Q: How does this antibody Fv sit on its target, the Clp protease adapter ClpS from Pseudomonas syringae pv. tomato?

Target: MHAFSKIRLTFNQDGPQSHEDDSAGIAVQDAKPTLQAPPMYKVVLFNDDYTPMDFVVEVLEVFFNLNRELATKVMLAVHTEGRAVCGLFTRDIAETKAAQVNQYARESQHPLLCEIEKDG

Starting design: VH: EVQLVQSGAEVKKPGESLKISCKGSGYSSEGDTIGWVRQMPGKGLEWMGIILVSKSNTRYSPSFQGQVTISADKSITTAYLQWSSLKASDTAMYYCARIPRPGFHGESILWGQGTLVTVSS VL: DIVMTQTPLSSPVTLGQPASISCRSSQSLLSFEGSYYLSWLQQRPGQPPRLLIYEASNRASGVPDRFSGSGAGTDFTLKISRVEAEDVGVYYCMQDLKGPPTFGGGTKVEIK

Structure prediction before any mutation:
């Protein structure tokens, strides 16, 4: 179970709305553009062969509010898979999260890199 | 199988530019990092900074921020240390190193052979 | 930054006698995993450094058993049980618990 899956459980279940609007189905093709959901962005951490694992866990706990168990699982995914998604956010929030992580890594002089990627 | 081979010794005058290199032989992983260490004549070891080679993501020690540029060329597994304007106080031995993540020992720290930079007028 | 303080600065030793080098860190080097991220490096004259001891007490591959490391918290020791001529050089402690890695000032071991 990735941190992304837990985050999806929390946020996707917040929406009281039917997904993608009504049964006109394909988002009501002639619906006004203002009814489209905003694009979401993944916040991604990349592996490096230097940054300590407990620093990565700390980053995940502090900036993504993961508990220790989930933060450790995401950290291990970064290590074994080369990268992992830390969360899914709107663009402004994703950019803020990535900037905070990179600034913290810079202050700690770790080459840990955080970037955003458009989801979908 | 992995070695770090640095460029040769340099004799320069103050104000000149310089770029020295550190080439990894064999293969490198996407997580490969190269650190730079200065050793002034008769002095100890000083950490300068580190780069994640695949992403060119660099972190500097505060003493060296703005004084040097660390860069990399992933395609040839090479990291660089560069000065735009050398000072006499830059006279030192410069080492590159791969320092494995703590807790994953069984691999030694890999050091380049060193590049002696002499800056004198 | 974690400050690393080494003593002594110089350790002249008679061949075959022991040498002991101390390193103190400005804060605990205990990791989340329960290990101390303290290494000892040896730099022979004219050579780059090499790793001797990692995680305070583990010898690196190819390091003779006359080298041993010990310590906990903020206080660490490197011992050479019987100094040989090839042991001449400068010894550094190094921490990599927190970035940046930082080094002790070095201890010169020499034969008297």

A: All structures and binding outcomes here are computed predictions, not measurements. Numbering runs sequentially along each chain.

Heavy Arg101, in CDR-H3, lies along the target loop from Asn47 to Pro52 and hydrogen-bonds to target His79. Heavy Thr33, Ile50 and Ile99 and light Pro101 surround target Tyr50. Heavy Asn57 and Arg59 bond to the backbone of another target loop, around Pro111, while light Phe32 meets target Asp54. This design is our first incumbent, the one to beat.

Q: Does the first step, heavy Phe104→Leu with light Ser31→His, damage binding?

A: It does; predicted binding suffers badly. In the incumbent, heavy Phe104 rests against target Met53 and His79, and light Ser31 grazes target Asp54. The variant cannot be placed reliably, so its contacts are unknown. Losing the aromatic ring may matter, but either mutation could be responsible.

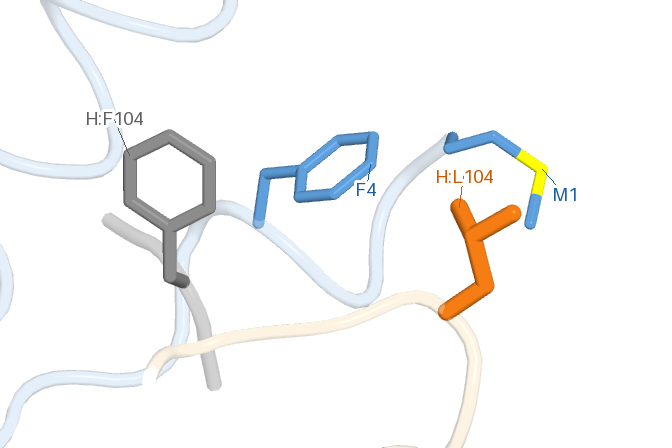
Heavy Phe104→Leu, with the old binder overlaid on the new pose, the old side chain gray, the new one orange, and target Met1 and Phe4 blue. These views use one predicted model apiece and draw its polar contacts as dashes; the discussion ignores those that don't recur across predictions.

Q: If we swap in light Asp96→Gln and Pro100→Asn, does the binder hold on any differently?

A: It probably loses some hold in the prediction, so the incumbent stays. Within CDR-L3, Asn100 adds a hydrogen bond to target Gln109, where proline only packed, and position 96 loses its faint contact with target Pro52. Heavy Arg59 and light Phe32 lose bonds to target Leu112 and Asp54 respectively, which may outweigh the gains.

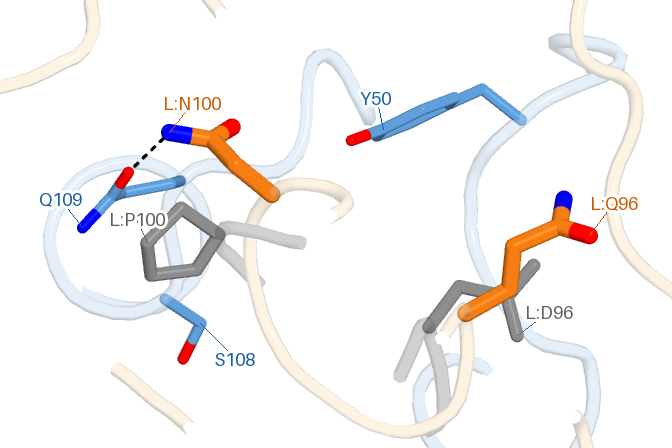
Light Asp96→Gln and Pro100→Asn, with target Tyr50, Ser108 and Gln109.

Q: Do heavy Gly31→His and Asp32→Arg make a better or a worse binder?

A: Neither; predicted binding stays comparable, and the pair is not kept. Heavy His31 retains the backbone bond to target Asp49 and adds packing on Asn47 and Asp48. Heavy Arg32 forms a salt bridge with that same Asp49, which the aspartate only brushed, but heavy Ser29 loses its bond there. Complementary charge brings no evident net gain here.

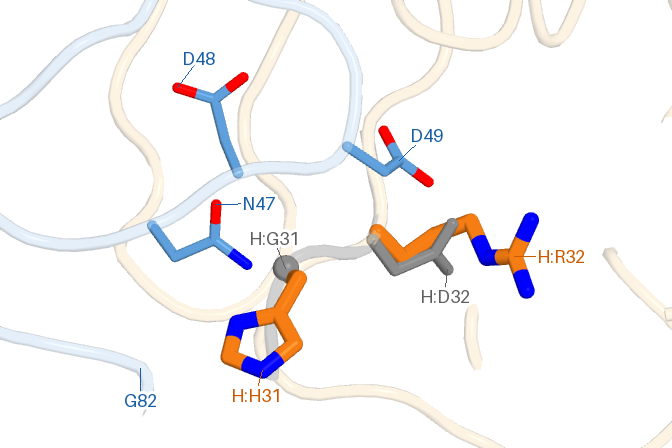
Heavy Gly31→His and Asp32→Arg, with target Asn47, Asp48 and Asp49.

Q: Can heavy Ser29→His be regarded as beneficial?

A: No, it is predicted to be inconsequential, and serine stays. Either side chain at this CDR-H1 position hydrogen-bonds to target Asp49, so histidine seems simply to do the same job.

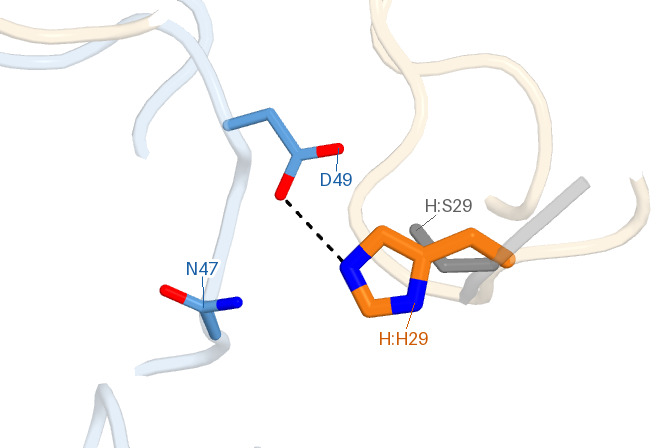
Heavy Ser29→His, with target Asn47 and Asp49.

Q: Assess whether heavy Lys55→Arg with Arg101→Tyr damages binding.

A: It does; modelled binding suffers severely, and no dependable pose emerges. In the incumbent, heavy Lys55 lies against target Phe46 and Leu113. Heavy Arg101 bonds to target Asn47 and His79 and the backbone of Asp48, Asp49 and Thr51. Tyrosine cannot reproduce arginine's spread of hydrogen-bond donors, making it the likelier culprit, though the mutations are not tested separately.

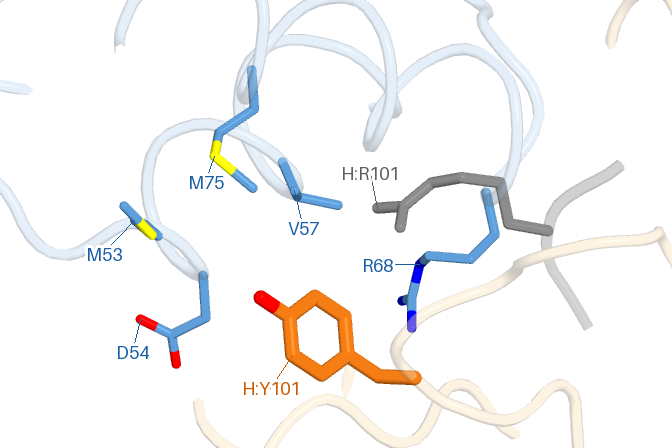
Heavy Arg101→Tyr, with the old binder overlaid on the new pose, and target Met53, Asp54, Val57, Arg68 and Met75.

Q: With heavy His105→Asp and light Asp96→Gln, does the binder hold on any differently?

A: Yes, it is predicted to hold on better, and this becomes the incumbent. Heavy position 105, in CDR-H3, has no stable target contact before or after, and light position 96 still only skims target Pro52. The contacts do not explain the gain, and neither mutation can take sole credit.

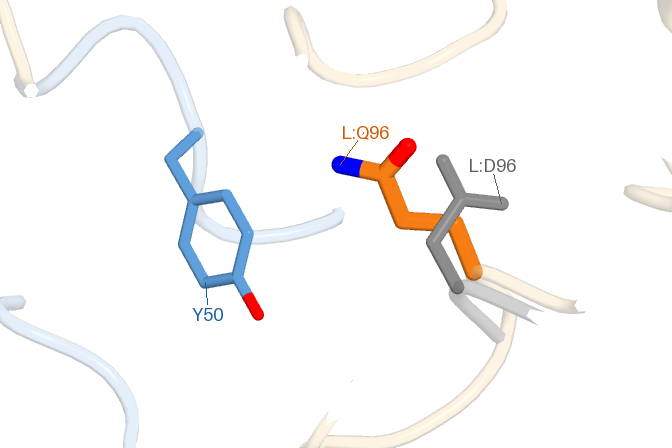
Light Asp96→Gln, with target Tyr50.

Q: Does light Pro100→His turn this into a better or a worse binder?

A: A worse binder, by prediction, so proline stays. Both residues sit against target Gln109, but packing shifts elsewhere, with heavy Lys55 leaving target Phe46 and heavy Thr33 leaving target Asp48. Proline restricts the backbone, so it may hold CDR-L3 in a useful shape.

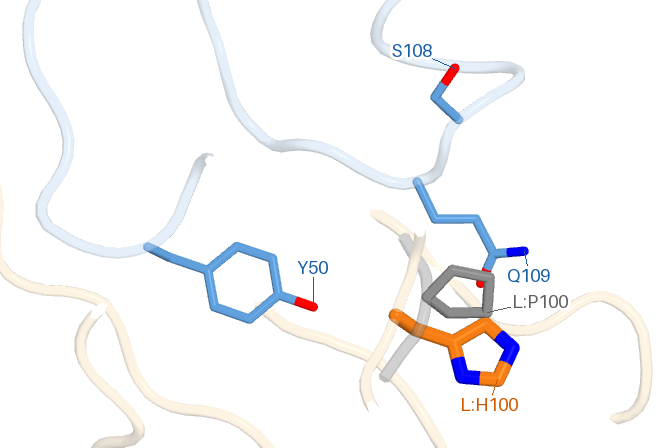
Light Pro100→His, with target Tyr50, Ser108 and Gln109.

Q: Is heavy Arg59→Ile with light Gln96→Val beneficial for engaging the target?

A: No, it is strongly detrimental to computed binding. In CDR-H2, Ile59 keeps arginine's packing on target Arg106 and Gln109 through Pro111, and removes a positive charge near Arg106. However, its side chain cannot hydrogen-bond to the backbone of target His110. Light Val96 also loses the slight contact with target Pro52. The missing bond may matter, but either mutation could contribute.

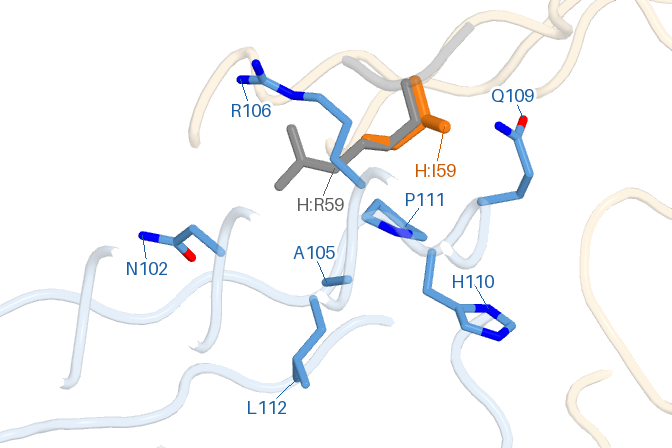
Heavy Arg59→Ile, with target Arg106, Gln109, His110, Pro111 and Leu112.

Q: Does heavy Asp32→Leu damage binding?

A: It doesn't; predicted binding improves slightly, giving a new incumbent. Heavy Asp32 makes a backbone bond to target Asp49, whereas leucine hardly reaches it. Heavy Thr33 now packs and hydrogen-bonds there, as heavy Ser29 lets go. Removing a negative charge beside an acidic loop may help, but that is at most a partial explanation: the earlier pair containing heavy Arg32 also removes it, with the same Thr33 contacts and no gain.

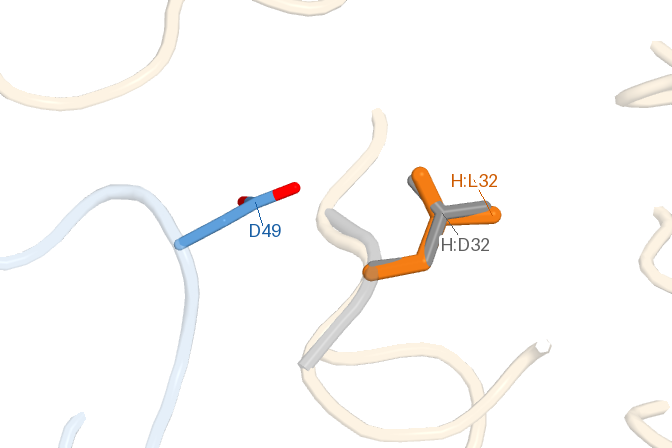
Heavy Asp32→Leu, with target Asp49.

Q: If we swap in heavy Phe104→Trp and light Pro100→Ile, does the hold change?

A: Yes, the modelled hold loosens slightly, and neither is kept. Heavy Phe104 touches target Met53, Leu76 and His79 in the incumbent, while tryptophan keeps only His79. Light Ile100 meets target Gln109 as proline does. The larger ring may fit less well, or losing proline may carry the cost.

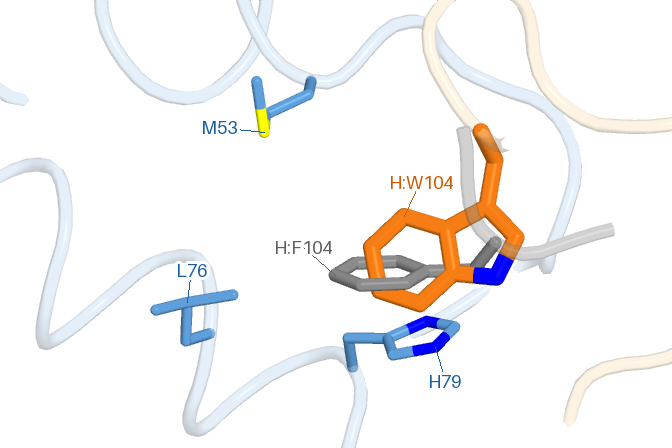
Heavy Phe104→Trp, with target Met53, Leu76 and His79.

Q: Does heavy Arg59→Tyr with light Pro100→Ile make a better or a worse binder?

A: A far worse binder, in the prediction. Heavy Tyr59 preserves the packing and the bond to the target's His110 backbone, but loses the one to Leu112. Light Ile100 again lies against target Gln109. Since the previous step shares that isoleucine and slips only slightly, suspicion falls on tyrosine. Arginine's flexible reach may suit this loop better than a rigid ring.

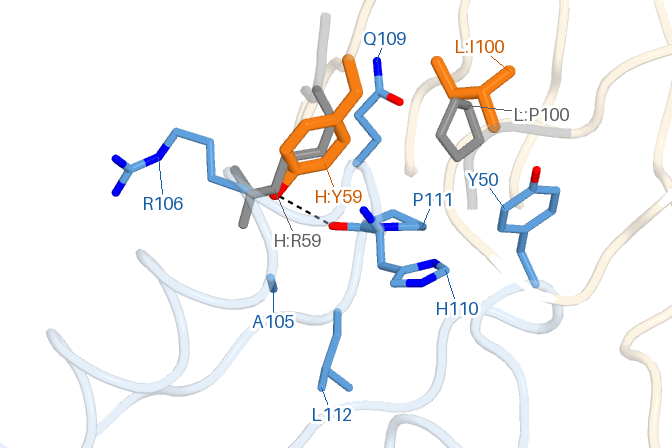
Heavy Arg59→Tyr and light Pro100→Ile, with target Tyr50, Arg106 and Gln109 through Leu112.

Q: Can light Leu97→Lys be regarded as beneficial?

A: No, its computed effect is negligible, so leucine stays. Either residue at this CDR-L3 position only grazes target Pro52 and Asp54. Lysine forms no salt bridge with that aspartate, which may be why the added charge achieves little.

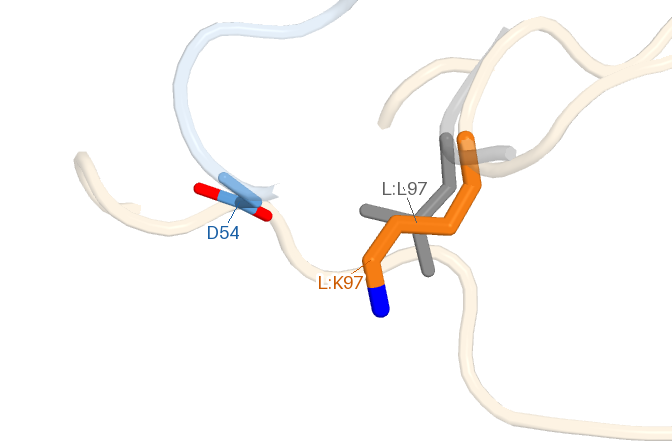
Light Leu97→Lys, with target Asp54.

Q: Assess whether heavy Asp105→His with light Pro101→Val damages binding.

A: It doesn't; predicted binding improves slightly, and both enter the incumbent. Heavy position 105 regains its original histidine, still without a lasting target contact. Light Val101 keeps proline's packing on target Tyr50 and adds a hydrogen bond to it through its own backbone. Valine has the backbone NH that proline lacks, a plausible source of the gain, though this step does not isolate it.

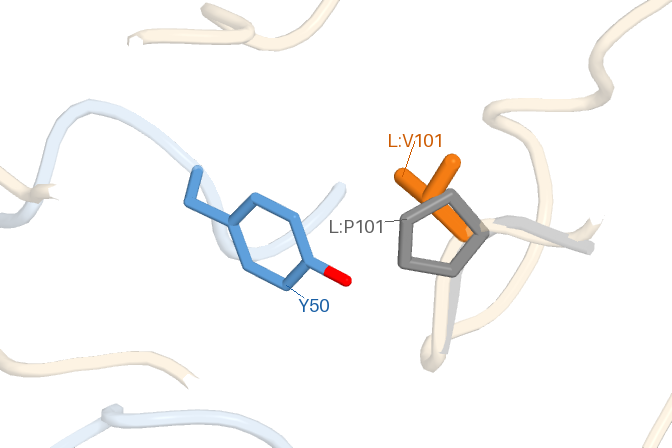
Light Pro101→Val, with target Tyr50.

Q: With light Glu33→Asp and Gln96→Asn, does the binder hold on any differently?

A: Not really; the expected hold is about the same, and the incumbent stays. Both side chains shorten while keeping their chemistry. Light position 33, in CDR-L1, loses a marginal contact with target Met53, and light position 96 still brushes target Pro52. Such peripheral contacts may leave little to lose.

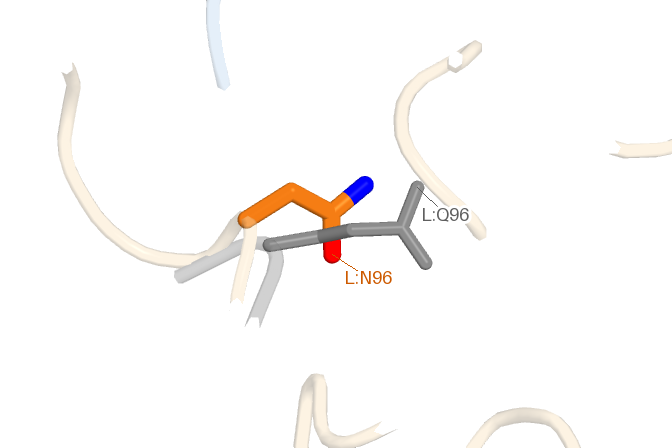
Close-up of light Gln96→Asn.

Q: Which design comes out best overall?

A: The one carrying heavy Asp32→Leu, light Asp96→Gln and light Pro101→Val. Its predicted binding is far better than the starting design's, and its interface is modelled with confidence.

Final design: VH: EVQLVQSGAEVKKPGESLKISCKGSGYSSEGLTIGWVRQMPGKGLEWMGIILVSKSNTRYSPSFQGQVTISADKSITTAYLQWSSLKASDTAMYYCARIPRPGFHGESILWGQGTLVTVSS VL: DIVMTQTPLSSPVTLGQPASISCRSSQSLLSFEGSYYLSWLQQRPGQPPRLLIYEASNRASGVPDRFSGSGAGTDFTLKISRVEAEDVGVYYCMQQLKGPVTFGGGTKVEIK

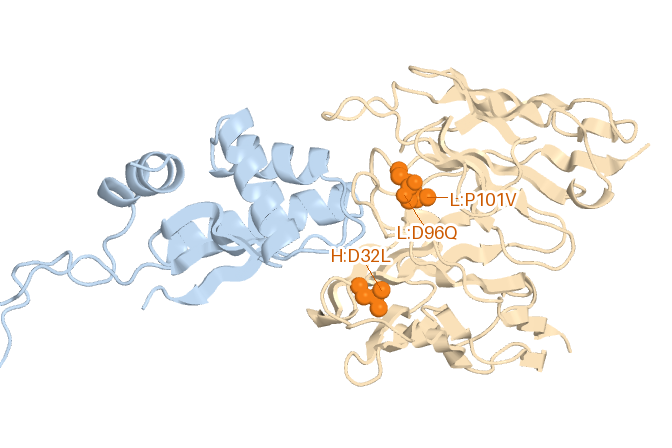
The whole final complex, with the target pale blue, the binder pale orange, and side chains that differ from the start as orange spheres.

Q: What does this target want from a binder?

A: The predictions favor arginine at heavy 101 and 59, where long side chains pack along target loops and donate hydrogen bonds to their backbones. They favor phenylalanine at heavy 104, against target Met53 and His79, and proline at light 100, beside target Gln109. Around target Tyr50, the best design packs heavy Thr33, Trp47 and Ile50 with light Val101, which also offers a backbone bond. Target Asp49 takes hydrogen bonds from heavy Thr33 and a salt bridge from heavy Arg98, with leucine slightly preferred to aspartate at heavy 32. At light 96, glutamine and asparagine appear comparable.

The predictions argue against replacing either of the arginines at heavy 59 and 101, resizing heavy Phe104 or giving up light Pro100, although only the proline's case rests on a lone mutation. They also caution against counting on an added salt bridge or hydrogen bond without checking which existing contacts it displaces.